User: What chemical problem does a binder face on this endonuclease domain-containing protein from an unclassified Gordonia?

The target sequence is MAEARRLVEVAGGDTESAAERLFVDLLRAEEITGWQPQYRVGKWPVDFAWPTERIAVEIDGWAYHQQQRHFERDHRKRNDLVQAGWIVLSYTWHQLNYEVAESMRLLAESLAARRAELH

The starting minibinder, 72 residues long, is SRRLTPDEVSARHIAGKVALYVEFKRRKARIERSGGGRREKRRRIRELEDRHQRRLERAVATYFRRYARALQ

Modelled complex:
């Protein structure tokens, strides 16, 4: 287990892509619509967006990558998005693999809240 | 003998994870619709959640082993 986990963590790019594919399939299983992959909010790309509701979803890679050189940039990105009126949800590989129901519930609640505001 | 590629391992893991999620949601809804008191329903949901969590953990452990093997 520990050795296998380490190998997958080192191969990080493939598992990050798998996390994004899992998220898409979960969205489809819940029949959640209105999202666009690889959307830009100003200068910032986001992994998934609901532009009408102004909700952005970021899929974070493995913890190994999270220790890395983009820490300061990622904080600036989040602040810019929030200031532009976006809810920013970040999901890790762990959340999508071990906390699927809670992750999907949080998203559904955020969508419902924003959709209620638009009426 | 044909080994799965890392991509094939990931695809199988994703399909399995979605299936586990869909089944969990189905079983939870059945409990919520059933008769009985709120305390009993919460207990049954907690038991279902615990079982679901163990299935998720086993699925991820299997994924890591198969992914590591596919890289060899």
């Amino acid at each position: 287990m520990a050795e296998a986990r380490r190998l997958v963590e080192v191969a990080g790019g493939d598992t990050e892509s798998a996390a994004e594919r899992l998220f898409v399939d979960l969205l489809r299983a819940e029949e959640i619509t209105g999202w666009q992959p690889q959307y830009r909010v100003g200068k910032w790309p986001v992994d998934f967006a609901w532009p009408t509701e102004r909700i952005a979803v970021e899929i974070d890679g493995w913890a190994y990558h999270q220790q890395q050189r983009h820490f300061e940039r990622d904080h600036r990105k989040r602040n810019d998005l929030v200031q532009a009126g976006w809810i920013v949800l970040s999901y890790t590989w762990h959340q999508l693999n071990y906390e699927v129901a809670e992750s999907m519930r949080l998203l559904a609640e955020s969508l419902a809240a924003r959709r209620a505001e638009l009426h | 003998s044909r080994r799965l590629t890392p991509d094939e391992v990931s695809a199988r893991h994703i399909a399995g994870k979605v299936a586990l999620y869909v089944e969990f949601k189905r079983r939870k809804a059945r409990i919520e619709r059933s008769g009985g008191g709120r305390r009993e329903k919460r207990r049954r949901i907690r038991e279902l959640e615990d079982r679901h969590q163990r299935r998720l953990e086993r699925a991820v452990a299997t994924y890591f082993r198969r992914y590591a093997r596919a890289l060899q």

Model: It has to cover a mostly helical surface where greasy and charged side chains lie close together. The target's L22, L26, W93, Y98, V100 and M104 offer nonpolar surface, while its R21, D25 and E30 need water or polar partners. The binder meets them with two helices. Every structure and effect on binding here is a computational prediction, not a measurement.

User: Taking the starting design as the baseline, is complex formation favoured or disfavoured by the binder mutations I14T, F24Y and L71R?

Model: Strongly disfavoured, in the prediction, with no reliable pose. In the baseline, I14 rests against the target's A18, R21, L22 and D25, F24 meets target A101, and L71 is peripheral. Threonine's smaller, more polar side chain may cover that first patch poorly, but the mutations cannot be separated.

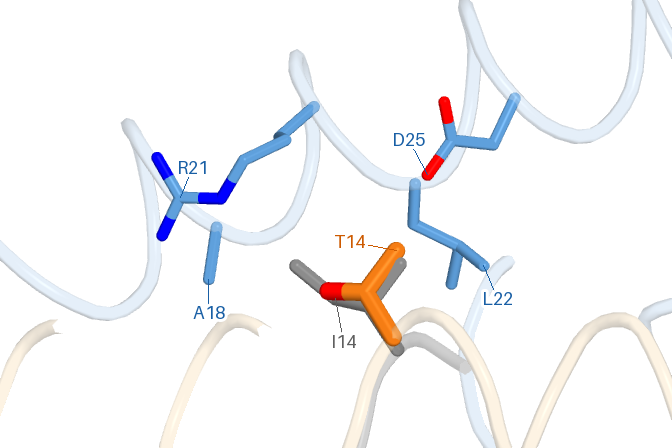
Binder I14T beside target A18, R21, L22 and D25, with the old side chain gray, the new one orange and target residues blue. Dashes in these pictures mark polar contacts in a single prediction; the discussion ignores those that don't recur across predictions.

User: Would a variant with V22L, Y63W and L71I bind better or worse than the baseline?

Model: Worse, as modelled. L22 of the binder now reaches target A29, and W63 adds target T15 and A18 to the tyrosine's contact with W93. Position 71 loses its faint touch on the target. The added contacts do not explain the decline.

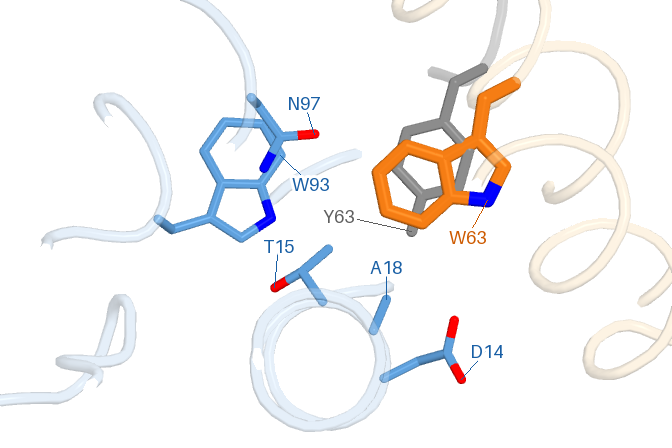
Y63W beside target D14, T15, A18, W93 and N97.

User: Is binding better after V22S, K25H and A68I, or not?

Model: It is predicted to be far worse, with no dependable placement. V22 only grazes the target, but K25 forms a salt bridge with target E30 that a shorter, mostly neutral histidine would struggle to keep. Isoleucine might also crowd target A4 and L7, where A68 sits.

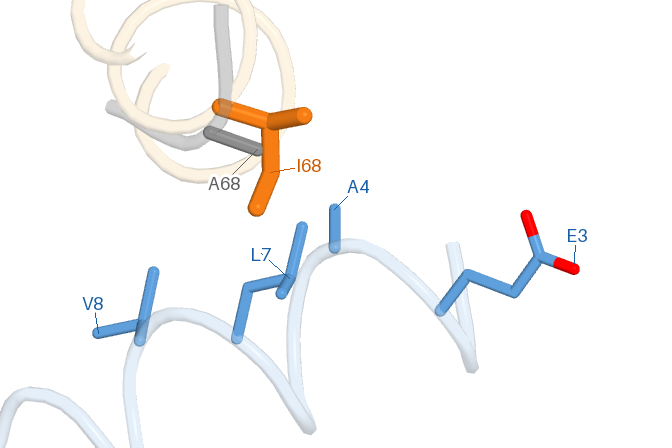
A68I laid onto the baseline pose, near target E3, A4, L7 and V8.

User: Would leaving out the D7M, R65Y and A68W variant mean missing a better binder?

Model: No, computed binding falls sharply and the pose is uncertain. Methionine cannot reproduce D7's salt bridge with target R21. The other mutations put large rings near target A4, where there may be little room.

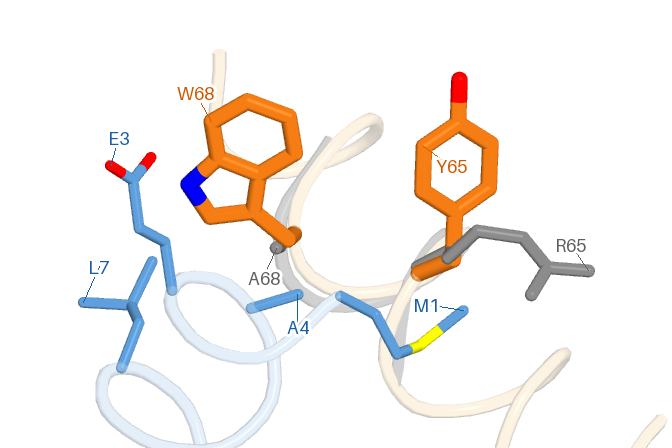
A68W and R65Y near target M1, E3, A4 and L7.

User: Is the variant with S10D, A11S and Y21F a gain, a loss or neutral?

Model: A predicted gain, and it becomes the baseline. On the first helix, D10 settles against target A18, which serine only brushed, and S11 adds a hydrogen bond to target R21. F21 gives up tyrosine's hydrogen bond to target E30 but still lies against L26, E30, V100, A101 and M104, a largely nonpolar pocket suited to a phenyl ring. Binder A61 also leaves target M1. No single mutation can take the credit.

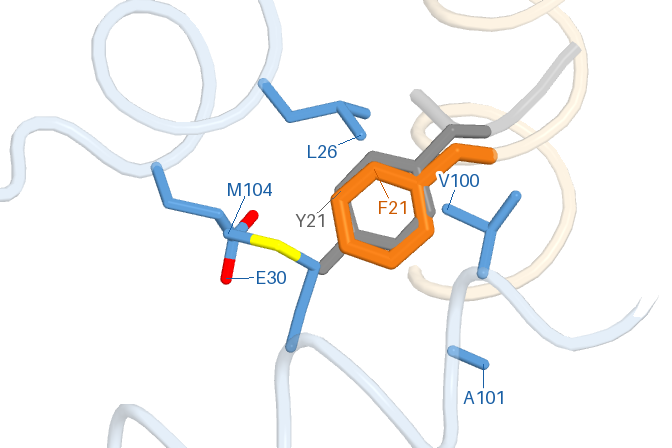
Y21F among target L26, E30, V100, A101 and M104.

User: What would you anticipate from K17F, F21L and Y63F?

Model: A steep predicted decline, without a trustworthy pose. Leucine may underfill the pocket that F21 occupies. The variant also removes K17's hydrogen bond to the backbone of target N97, and the hydroxyl of Y63 beside target W93.

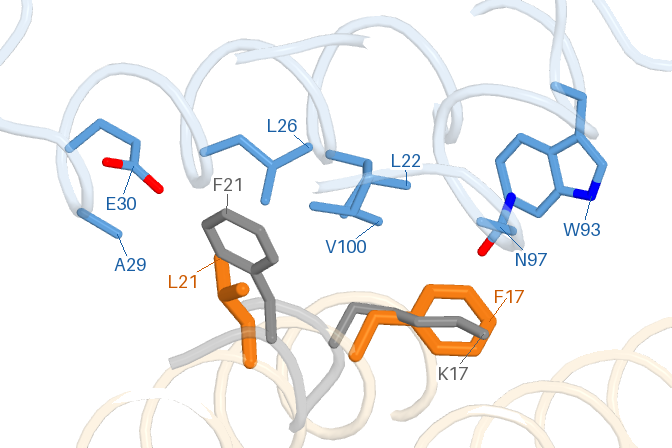
F21L and K17F near target L22, L26, E30, W93, N97 and V100.

User: Do F21Y, F24Y and L56F favour or disfavour the complex?

Model: They are predicted to disfavour it. Y21 recovers the hydrogen bond to target E30, Y24 stays on target A101, and F56 shifts from target Y98 to V100. Binder V60 and F64 both lose target W93, although H13 gains it. That rearrangement may cost more than the hydrogen bond returns.

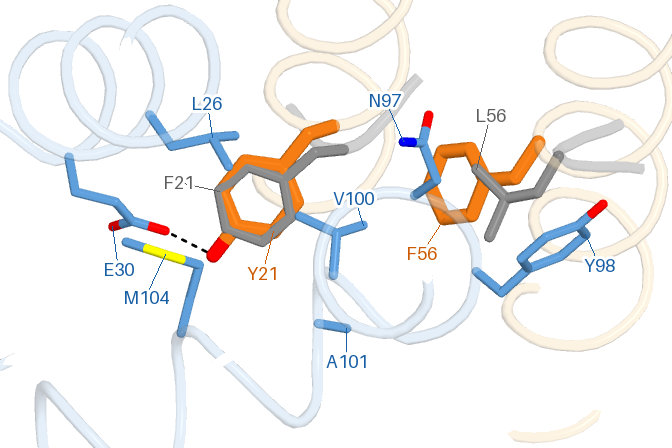
F21Y and L56F near target L26, E30, N97, Y98, V100, A101 and M104.

User: Would K17S alone bind better or worse than the baseline?

Model: Better, by prediction, so it is carried forward. Lysine lies against target N97 and hydrogen-bonds to its backbone, whereas serine only skims N97 and L22. The contacts alone don't explain the gain. Perhaps confining a long, charged side chain here costs more than its hydrogen bond repays.

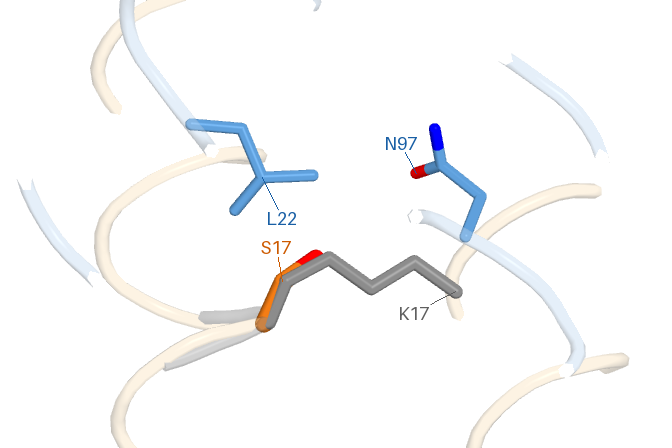
K17S beside target L22 and N97.

User: Does D7N make binding better, or not?

Model: Predicted binding is about the same, so D7 stays. Its salt bridge with target R21 becomes a hydrogen bond, while binder Q53 loses its bond to the target Y98 backbone and L56 leaves target V100. A neutral polar partner seems sufficient for this arginine.

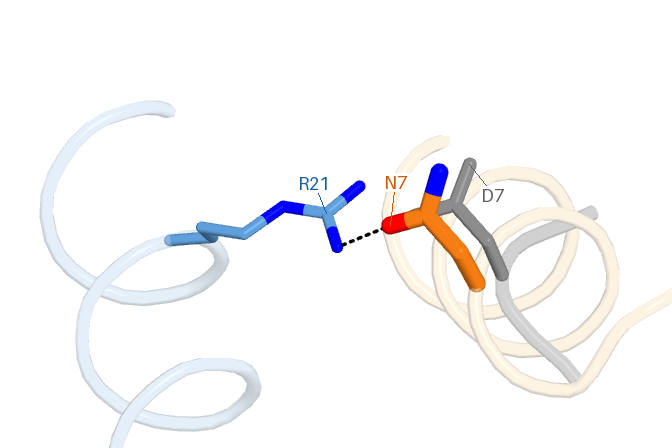
D7N beside target R21.

User: If I skip H13V, R65K and Y67K, do I miss a better binder?

Model: No, expected binding is much worse. V13 trades a hydrogen bond to target N97 for contact with W93, and K65 remains marginal. K67 leaves target V8 for A11 and D14, forming a salt bridge with the latter. Elsewhere, binder D7 and Q53 lose their polar links to target R21 and Y98. The new charge pair apparently cannot offset the other changes.

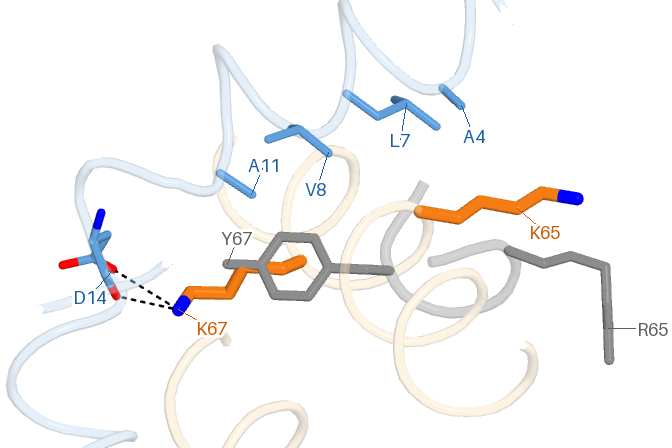
Y67K and R65K near target A4, L7, V8, A11 and D14.

User: How would you label Y63G, F64W and Y67F: gain, loss or neutral?

Model: A large predicted loss, with no settled pose. On the second helix, glycine removes the ring that meets target W93 and tends to destabilise helices. F64 nestles among target A4, R5, V8, W62 and W93, where tryptophan may not fit. Y67F keeps a ring at the position facing target V8.

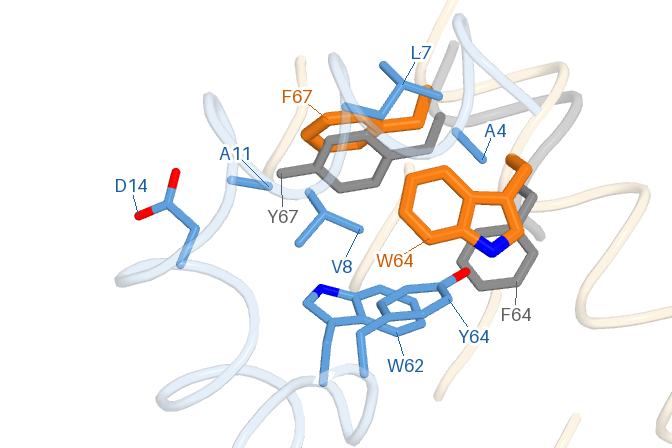
F64W and Y67F near target A4, L7, V8, A11, D14, W62 and Y64.

User: What outcome would you expect from S11Q, I14H and Y63T?

Model: A major decline in modelled binding, and no convincing placement. S11 hydrogen-bonds to target R21, I14 covers target L22 and its neighbours, and Y63 meets target W93. Lengthening the first, making the second polar and shrinking the third could each disturb the fit.

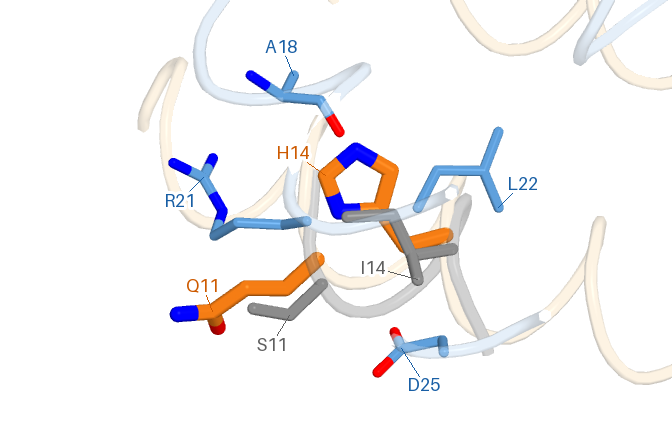
I14H and S11Q beside target A18, R21, L22 and D25.

User: Is the complex favoured or disfavoured by H13L, L56S and F64W?

Model: Heavily disfavoured, as computed, with the pose unresolved. Leucine cannot make H13's hydrogen bond to target N97, and serine offers little to cover target Y98 and V100. F64W again appears in a poor variant, though never on its own.

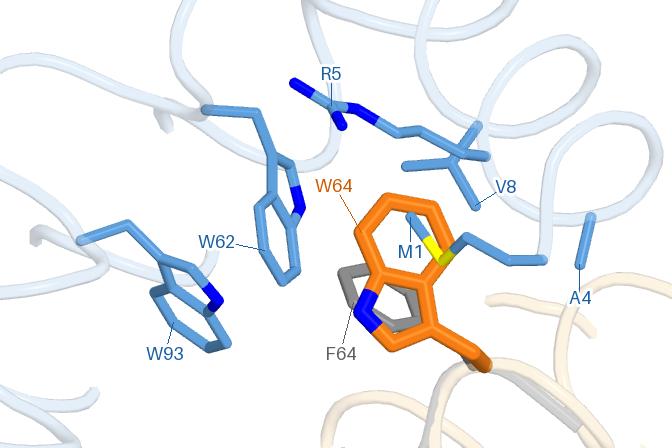
F64W among target M1, A4, R5, V8, W62 and W93.

User: Would K25L bind better or worse than the baseline?

Model: Far worse, the prediction says. Leucine still touches target E30, but the salt bridge is gone. Since this is the only mutation, it suggests that the carboxylate needs a charged partner here, and nonpolar contact is no substitute.

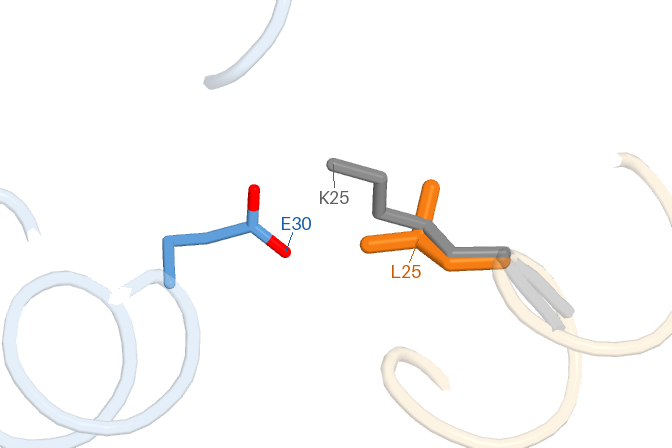
K25L beside target E30.

User: And is binding better after K25W?

Model: No, it is predicted to be far worse, and no reliable pose emerges. Tryptophan adds bulk but, like leucine, has no positive charge for target E30, which fits the same explanation.

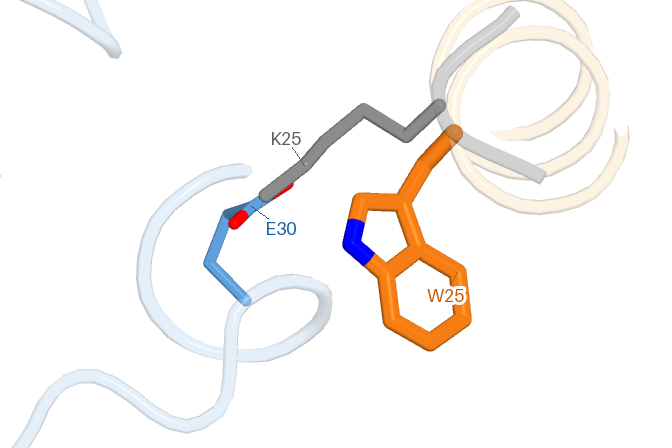
K25W beside target E30.

User: Would omitting S17I, F21R and Q53W cost me a better binder?

Model: No, modelled binding drops a long way. I17 meets target L22, and W53 lies on target Y98 in place of glutamine's backbone hydrogen bond. Binder R21 forms a salt bridge with target E30 but lacks phenylalanine's contact with M104. Binder F24, L56 and E57 also lose contacts. A charge in this greasy pocket is a plausible cause, though not an isolated one.

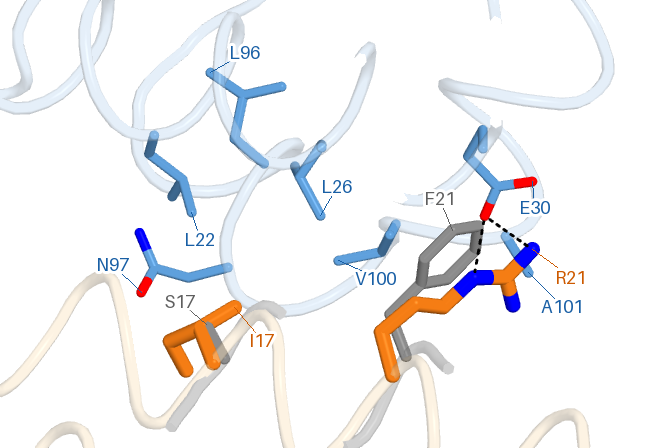
F21R and S17I near target L22, L26, E30, L96, N97, V100 and A101.

User: Gain, loss or neutral for V18I?

Model: A predicted loss. Both side chains rest on target D25 and L26, so the contacts give no explanation. The extra carbon may simply crowd a close fit.

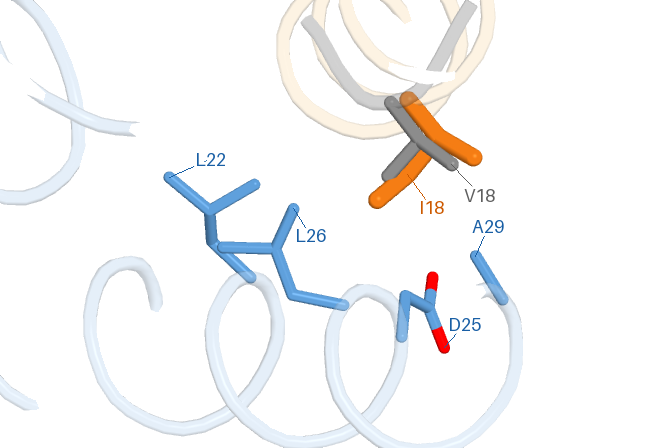
V18I near target L22, D25, L26 and A29.

User: What would you anticipate with F21R, K25E and E57K?

Model: A severe predicted decline, with no credible pose. The variant removes the ring from the pocket at target L26 and V100, puts a negative charge opposite target E30, and reverses the charge beside target Y98. Repulsion from E30 would fit the other results at position 25.

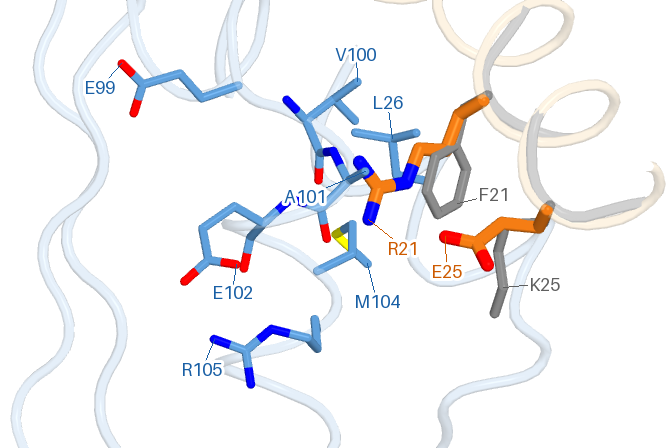
F21R and K25E laid onto the baseline pose, near target L26, E99, V100, A101, E102, M104 and R105.

User: Do H13F, I14L and L56Q favour or disfavour complex formation?

Model: They strongly disfavour it in the prediction, leaving the placement uncertain. The hydrogen bond from position 13 to target N97 is no longer possible, the side chain over target L22 changes shape, and a polar amide replaces the leucine on target Y98 and V100. Their individual shares are unknown.

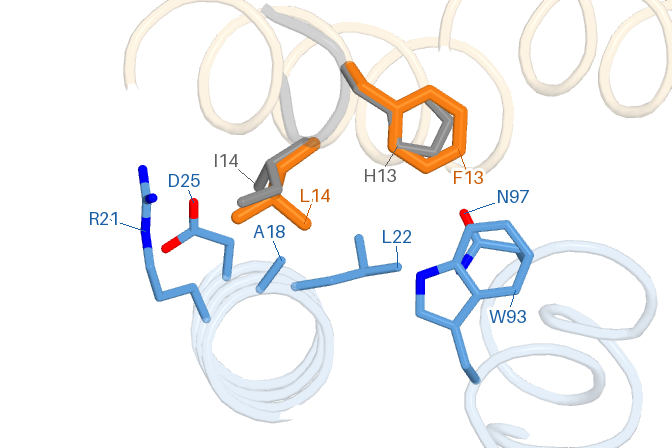
I14L and H13F laid onto the baseline pose, near target A18, R21, L22, D25, W93 and N97.

User: Which design comes out best overall?

Model: The one carrying S10D, A11S, Y21F and K17S. It is predicted to bind far better than the start, with a confidently modelled interface.

Its sequence is SRRLTPDEVDSRHIAGSVALFVEFKRRKARIERSGGGRREKRRRIRELEDRHQRRLERAVATYFRRYARALQ

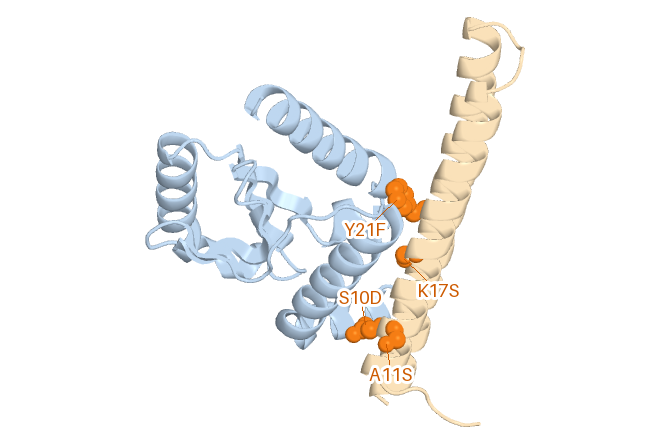
The whole final complex, with the target pale blue, the binder pale orange and side chains that differ from the start as orange spheres.

User: So what does this target want from a binder?

Model: Judging from single mutations, the predictions favour lysine at binder position 25 to pair with target E30, serine over lysine at 17, and valine over isoleucine at 18. Either aspartate or asparagine serves at 7, opposite target R21.

The rest is less certain because it comes from combined mutations. On the first helix, the predictions favour phenylalanine at 21 in the pocket of target L26, V100, A101 and M104, and isoleucine at 14 over target L22. Polar D10, S11 and H13 accompany them, facing target A18, R21 and N97 respectively. On the second helix, they favour keeping L56 on target Y98 and V100, Y63 on target W93, and F64 among target V8, W62 and W93.

They argue against removing the positive charge at 25, placing a charge at 21, or adding bulk at 18, and more tentatively at 64 and 68. An extra hydrogen bond or salt bridge does not by itself signal better predicted binding.